# Side-chain swaps in an antibody against an acyl-CoA thioesterase

The target is an acyl-CoA thioesterase from Chloroflexota, possibly a single domain of the protein: MSKYRFYHPIEVRYGDLDPQGHVNNARYLTYMEQARVGYLRRVGLWDGRSFLDIGIIIAEARVTFKRPIHLGQPVRVGVRIPKLGNKSFRMTYRIEDAETGDLLAEGETVQVCYDYHTGQTTPIPEAWRVKIAAFEGIPPREG

The starting binder is an antibody Fv: VH: QVQLVQSGAEVKKPGASVKVSCKAFGYTFLYRVTHWVRQAPGQGLEWVGWIRPYDGKTNYAQKFQGRVTMTRDTSISTAYMELSRLRSDDTAVYYCARLGPSNIYAFIWGQGTMVTVSS VL: DIQMTQSPSSVSASVGDRVTIACRASESVVMELNWYQQRPGKAPQLLIYAADQLESGVPSRFSGSGSGTDFTLTINSLQPEDFATYYCQQFLIGEWTFGGGTKLEIK

The two are predicted to dock like this:
């Protein structure tokens, strides 16, 4: 049973494959990135116009590989935010076969809120807390 | 283009078996499951199960456990659904289907195979 | 197996009316619910996926809402081509389960 409210479909491309015909390990991070951007748009955190407004940097990424991914396989990436910190938050990722639900990989990233105009980290904006909390069904702050 | 072409209509007596075929035209046959769905006349859609051609793995709806067998022949890109011990309430159009190439939820459906079970 | 309950089973309405169709799952499917339109003798066609996402080419008078166990399809300002049968469908655990359908008939 998945707790993910958001999934982003991924097209596996010929250029994603290693010589054994499986998706290259580094491409999993690219799939997670595309899904993360999709999440930001779905929740209303970024409108897709200026990269300077995206408002986060990635401090850490982790991927756990479960099964190989093949050309033509229907892949989707679930993204969620289980908890909000002061300046940072984790995202968790579920990379799965969209038909069977088979778990292909798991991921985690740490995002730090960041103002690209000043080059400084910032607290999570209040608007972000409200929107993420509403979408995920979590408290906007630790009580 | 991905296309699913099914075998022709069948008339069967109660107690018999029927085997419906679904030939896939497209590159992705091995790693895409083939779903089977039926619809009795004037009734709703009823999922029967799926088969994954790559390894032959199947998943059957509980209602059909013990009566349905799904197989495939990867050399001709064809999936099969066999339903045994037929009853009159198995009369239905049987469809094969798979996930769409762009929006995966916009399924590609076969044309349907009418199976009639009557004495 | 997850059970999907659709209501009403049929509805009579006129061109221009607003219609709401409900779908309830026996357990949470989170957002994994699709809505399909089926005309007699035809395969189902996708309207709404992932509870509230409109498929490309589907008129904006169709909308979906809900999450968890309770979902709704709304058709604003019915058109003559909208008289068909509508199904909800889930596939959360790699299984498809359809609702019983709602037949929308001209009044």
């Amino acid at each position: 049973m998945s707790k993910y409210r958001f999934y982003h479909p991924i097209e596996v491309r010929y250029g994603d494959l290693d010589p054994q015909g499986h998706v290259n390990n580094a491409r999993y991070l690219t799939y997670m990135e595309q899904a993360r951007v999709g999440y930001l748009r779905r929740v209303g955190l970024w409108d897709g116009r200026s990269f300077l407004d995206i408002g986060i940097i990635i401090a850490e990424a982790r991927v756990t590989f479960k099964r190989p991914i093949h050309l033509g396989q229907p892949v989707r990436v679930g993204v969620r935010i289980p908890k909000l910190g002061n300046k940072s938050f984790r995202m968790t990722y579920r990379i799965e076969d969209a038909e069977t639900g088979d778990l292909l990989a798991e991921g985690e990233t740490v995002q730090v809120c960041y103002d690209y105009h000043t080059g400084q980290t910032t607290p999570i904006p209040e608007a972000w807390r409200v929107k993420i909390a509403a979408f995920e069904g979590i408290p906007p702050r630790e009580g | 283009q991905v296309q699913l072409v099914q075998s022709g209509a069948e008339v069967k007596k109660p107690g018999a078996s029927v085997k419906v075929s679904c030939k896939a035209f497209g590159y992705t046959f091995l790693y895409r499951v083939t779903h089977w769905v039926r619809q009795a006349p004037g009734q709703g859609l009823e999922w029967v199960g799926w088969i994954r051609p790559y390894d032959g793995k199947t998943n059957y709806a509980q209602k059909f456990q013990g009566r349905v067998t799904m197989t495939r022949d990867t050399s001709i890109s064809t999936a099969y659904m066999e339903l045994s011990r037929l009853r009159s309430d198995d009369t239905a159009v049987y469809y094969c289907a798979r996930l769409g190439p762009s929006n995966i939820y916009a399924f590609i459906w076969g044309q349907g195979t009418m199976v009639t079970v009557s004495s | 197996d997850i059970q999907m309950t659709q209501s009403p089973s049929s509805v009579s309405a006129s061109v221009g009316d607003r219609v709401t169709i409900a779908c309830r799952a026996s357990e949470s499917v989170v957002m994994e619910l699709n809505w399909y339109q089926q005309r007699p003798g035809k395969a189902p066609q996708l309207l709404i996926y992932a509870a509230d996402q409109l498929e490309s080419g589907v008129p904006s008078r169709f909308s979906g809402s809900g999450s968890g166990t309770d979902f709704t399809l709304t058709i604003n300002s019915l058109q003559p081509e909208d008289f068909a049968t509508y199904y909800c469908q889930q596939f959360l655990i790699g299984e498809w389960t359809f609702g019983g359908g709602t037949k929308l008939e001209i009044k």

All structures here are models of the binder with its target, and all outcomes are predicted from them, not measured. Binder residues carry H: for the heavy chain or L: for the light chain, while target residues have no prefix. Numbering runs sequentially along each chain.

The site combines strands and loops. One stretch runs from Y4 to I10, and another from H70 through P74 to R76. A third, from D97 to D102, presents the acidic E99 and D102 with T100 between them. R42 and R67 add positive charges.

Each step makes one swap in the reference, the best design so far, and is judged against it.

## Step 1: L:G94->P

L:G94, in CDR-L3, only grazes E99 and T100. Proline here is predicted to be tolerated, with no clear gain, so the starting design remains the reference.

The new ring rests against T100. Elsewhere, H:I104 meets P9 and P74, and the backbone of L:F91 hydrogen-bonds to R76. These extra contacts do not add up to a predicted advantage.

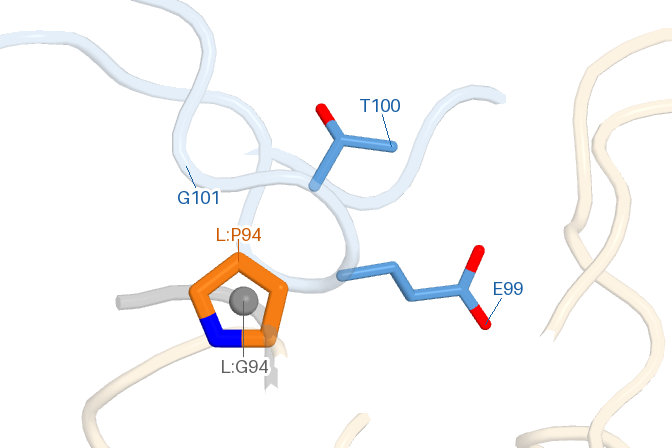
The L:G94->P swap, with the old residue in gray, the new one in orange and target residues E99, T100 and G101 in blue. The close-ups each come from a single predicted structure, whose polar contacts are dashed; the description keeps to bonds found in a majority of the models.

## Step 2: H:R52->K

In CDR-H2, H:R52 forms a salt bridge with D102 while sitting close to the like charge of R67. Lysine is expected to leave affinity about the same, and the arginine stays.

Lysine keeps the bridge and is no longer close to R67. Either positive side chain seems able to partner D102.

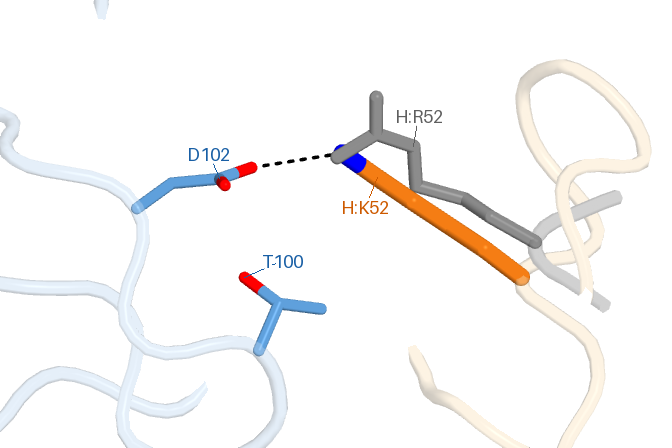
H:R52->K beside target residues T100 and D102.

## Step 3: H:R32->W

H:R32, in CDR-H1, hydrogen-bonds to the backbone of G72 and lies against P74. Swapping it for tryptophan is predicted to be damaging, so the reference is unchanged.

The modeled placement is too uncertain to assign new contacts. Possibly a broad, rigid ring cannot fit where a flexible arginine can.

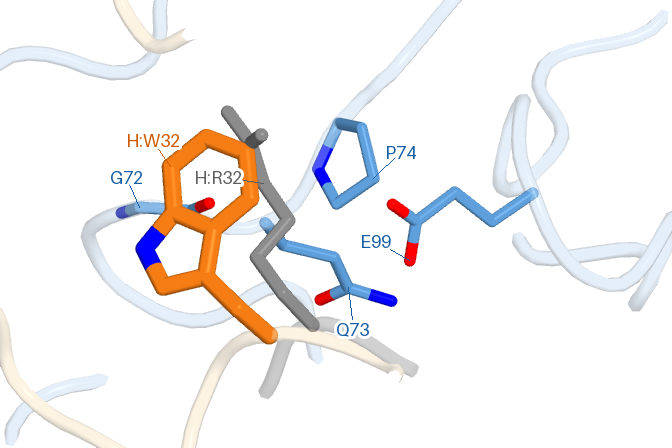
H:R32->W with target residues G72, Q73, P74 and E99.

## Step 4: L:D52->N

L:D52, in CDR-L2, pairs its negative charge with R42. Asparagine, similar in shape but neutral, is predicted to be tolerated and is not carried forward.

The salt bridge disappears, and no lasting contact replaces it. That suggests the pair contributes little, as is common when water competes for charged groups.

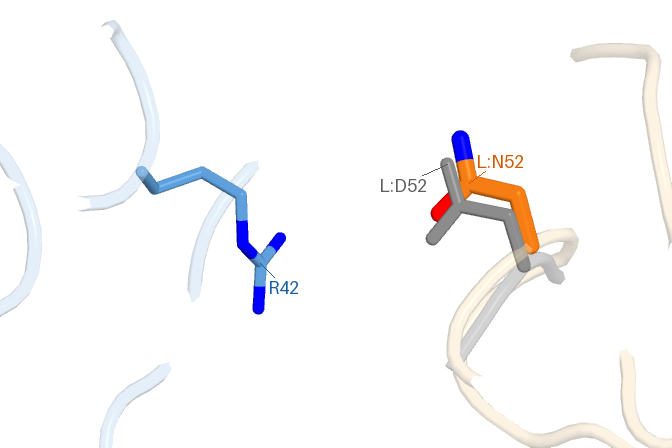
L:D52->N and target residue R42.

## Step 5: H:T28->A

H:T28, in CDR-H1, rests against G72. Trimming it to alanine is expected to have little effect on affinity, and the reference keeps threonine.

Alanine makes no consistent contact with the target, while H:K57 now lies near the like charge of R67. The threonine's contact appears dispensable.

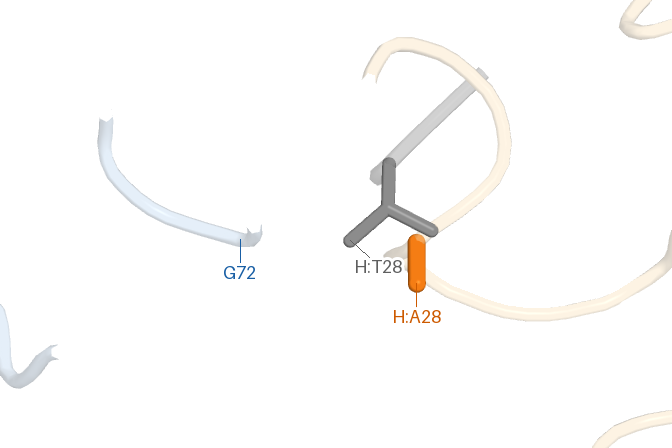
H:T28->A and target residue G72.

## Step 6: H:V33->Q

H:V33, in CDR-H1, sits against E99 and hydrogen-bonds to it through its own backbone. Glutamine is expected to reduce affinity, so valine stays.

No reliable arrangement emerges for this variant. The longer side chain may crowd a spot where the backbone must come close to E99, though there are no contacts to confirm this.

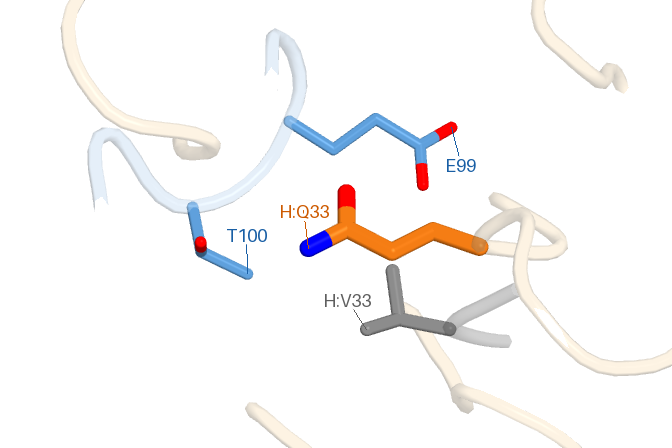
H:V33->Q with target residues E99 and T100.

## Step 7: H:F107->Y

H:F107, in CDR-H3, has no persistent contact with the target. Tyrosine adds just a hydroxyl to its ring. The swap is predicted to be strongly advantageous, and this design becomes the reference.

H:Y107 hydrogen-bonds to E99. Meanwhile H:I104 gains contact with P9, and H:R32 loses contact with P74. The hydroxyl is the likely source of the gain: a carboxylate is an excellent hydrogen-bond acceptor, and tyrosine supplies a donor while preserving the aromatic ring.

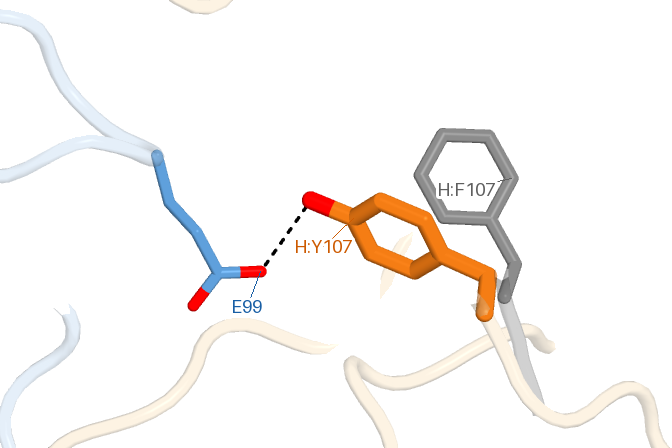
H:F107->Y and target residue E99.

## Step 8: H:V33->T

H:V33 still holds E99 through packing and a backbone hydrogen bond. Threonine keeps the branched shape but trades a methyl for a hydroxyl. This is predicted to be damaging, and the swap is dropped.

Threonine retains both contacts and adds a hydrogen bond to E99, while H:R32 returns to P74. The contacts do not explain the loss. Perhaps this particular bond fails to repay the cost of taking the hydroxyl out of water.

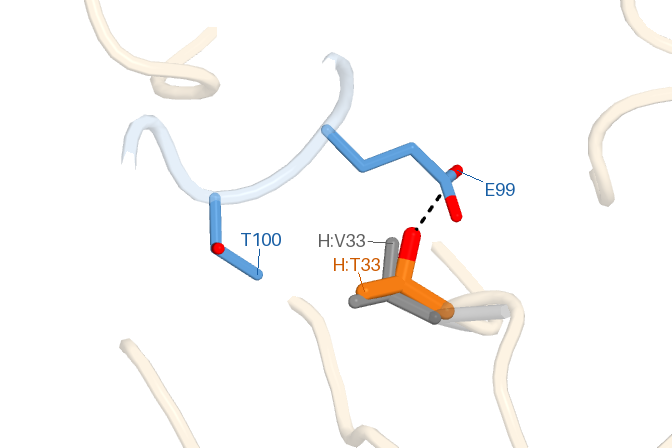
H:V33->T beside target residues E99 and T100.

## Step 9: H:K57->R

In the current reference, H:K57 of CDR-H2 forms a salt bridge with D102. Arginine is expected to enhance affinity, and it joins H:Y107 in the new reference.

The bridge to D102 persists, so no new partner accounts for the gain. Arginine's longer reach and flat, forked tip may meet the carboxylate with better geometry.

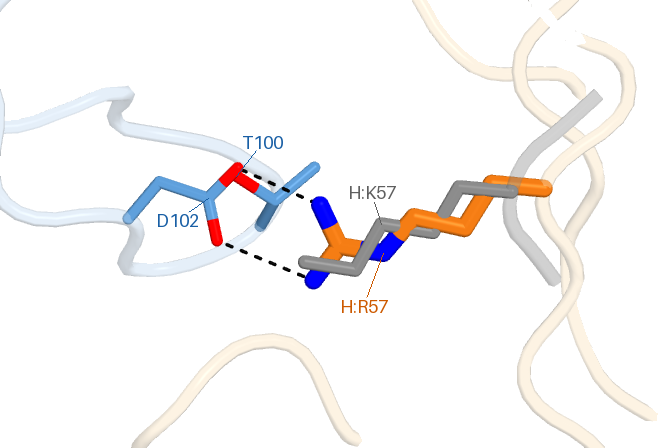
H:K57->R with target residues T100 and D102.

## Step 10: H:L99->R

H:L99, in CDR-H3, nestles against P74 and the target's E99. With arginine in its place, affinity is expected to fall, so leucine is retained.

Arginine touches both residues and adds a salt bridge to E99. However, H:Y107 loses its hydrogen bond to E99, and H:I104 loses a contact with R76. The new charge pair seems to displace a more valuable interaction.

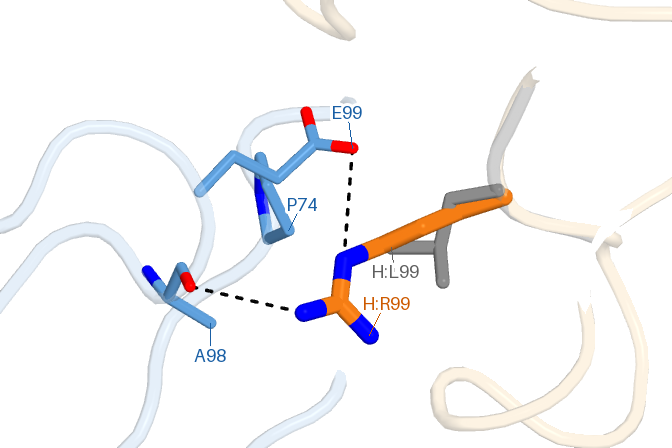
H:L99->R among target residues P74, A98 and E99.

## Step 11: H:R32->S

At this point H:R32 contributes a hydrogen bond to the G72 backbone. The much smaller serine is predicted to be tolerated, leaving the reference as it is.

Serine only brushes G72, P74 and E99, so the hydrogen bond appears optional. Although the background has changed since step 3, this suggests that tryptophan's problem is its bulk more than the loss of arginine.

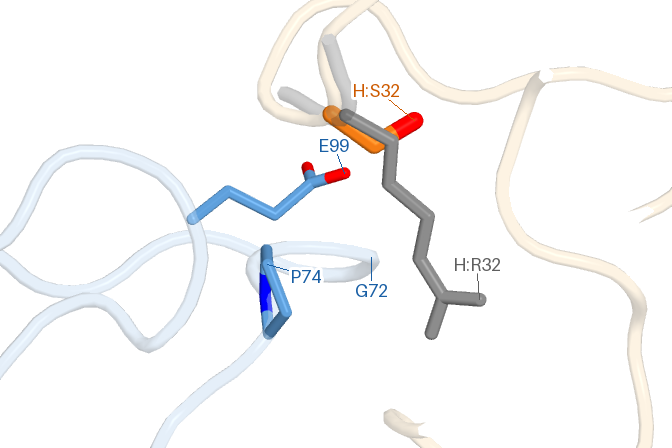
H:R32->S with target residues G72, P74 and E99.

## Step 12: H:W50->H

H:W50, in CDR-H2, leans on T100. Histidine is expected to leave affinity roughly unchanged, and tryptophan stays.

The smaller ring leaves T100 and just skims E99. H:R57 now lies against T100, H:R32 against G72 and H:Y105 against P9, while H:I104 parts from R76. These adjustments may compensate for the missing ring surface.

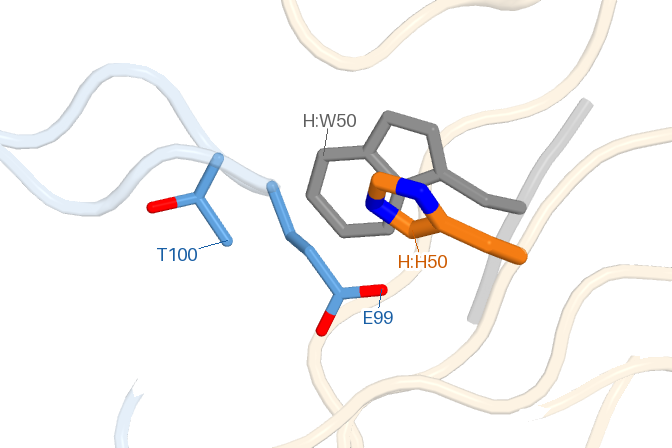
H:W50->H near target residues E99 and T100.

## Step 13: H:V33->N

H:V33, with its packing and backbone bond to E99, now becomes asparagine. The swap is predicted to be tolerated but does not replace the reference.

Both contacts survive, and H:H35 gains a hydrogen bond to E99. H:R32 settles against G72, and H:I104 shifts from R76 to P74. Polarity alone therefore cannot explain the glutamine and threonine results. Length and the exact placement of the polar group probably both matter.

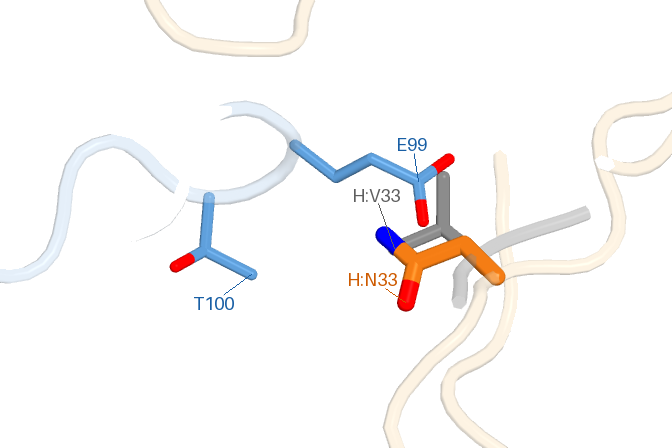
H:V33->N alongside target residues E99 and T100.

## Step 14: L:G94->P

The swap from step 1 returns in a reference containing H:Y107 and H:R57, where L:G94 makes only glancing contact with E99. Here proline is predicted to be advantageous, and it is kept.

It again rests on T100. H:R32 gains packing against G72, H:I104 against P74 and H:Y105 against P9, while H:I104 leaves R76 and L:I93 leaves M1. Proline restricts backbone motion, which might pay off once the heavy chain holds the same target loop more firmly. The contacts alone do not settle why the two steps differ.

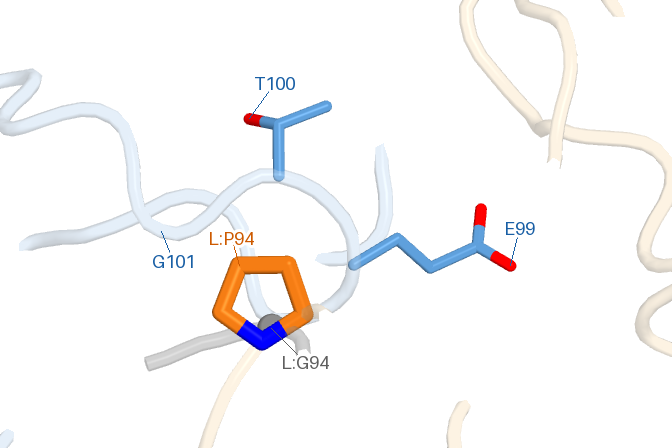
L:G94->P with target residues E99, T100 and G101.

## The resulting design

The best design of the series carries H:F107->Y, H:K57->R and L:G94->P, which together are expected to enhance affinity greatly over the start: VH: QVQLVQSGAEVKKPGASVKVSCKAFGYTFLYRVTHWVRQAPGQGLEWVGWIRPYDGRTNYAQKFQGRVTMTRDTSISTAYMELSRLRSDDTAVYYCARLGPSNIYAYIWGQGTMVTVSS VL: DIQMTQSPSSVSASVGDRVTIACRASESVVMELNWYQQRPGKAPQLLIYAADQLESGVPSRFSGSGSGTDFTLTINSLQPEDFATYYCQQFLIPEWTFGGGTKLEIK

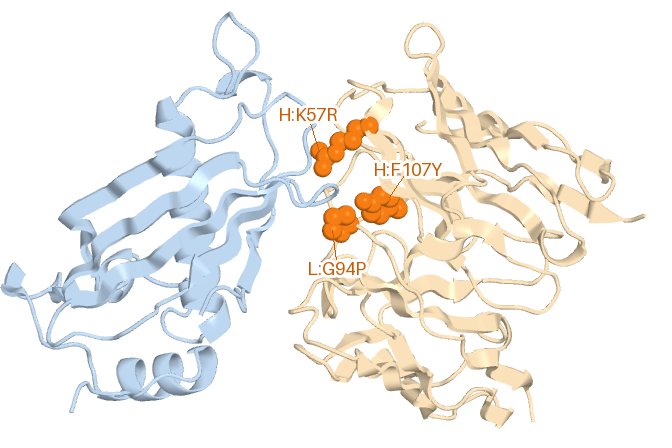
The whole final complex, with the target in pale blue, the binder in pale orange and side chains that differ from the start as orange spheres.

## What this target wants

The predictions favor a close fit to the loop from E99 to D102. That means tyrosine at H:107 to hydrogen-bond to E99, with valine at H:33 and leucine at H:99 packed against the same glutamate. D102 suits positive partners: preferably arginine at H:57, and either arginine or lysine at H:52. With H:Y107 and H:R57 present, proline at L:94 is favored against T100.

In the final model, H:I104 and H:Y105 also cover P9, and L:E32 pairs with R76, though no swap tests these positions. H:28, H:32 and H:50 each accept a smaller residue, and L:52 can lose its charge.

The predictions disfavor tryptophan at H:32, arginine at H:99, and glutamine or threonine at H:33, where asparagine is tolerated. Around E99, an added polar contact appears to help only when it is well placed and leaves the existing partners undisturbed.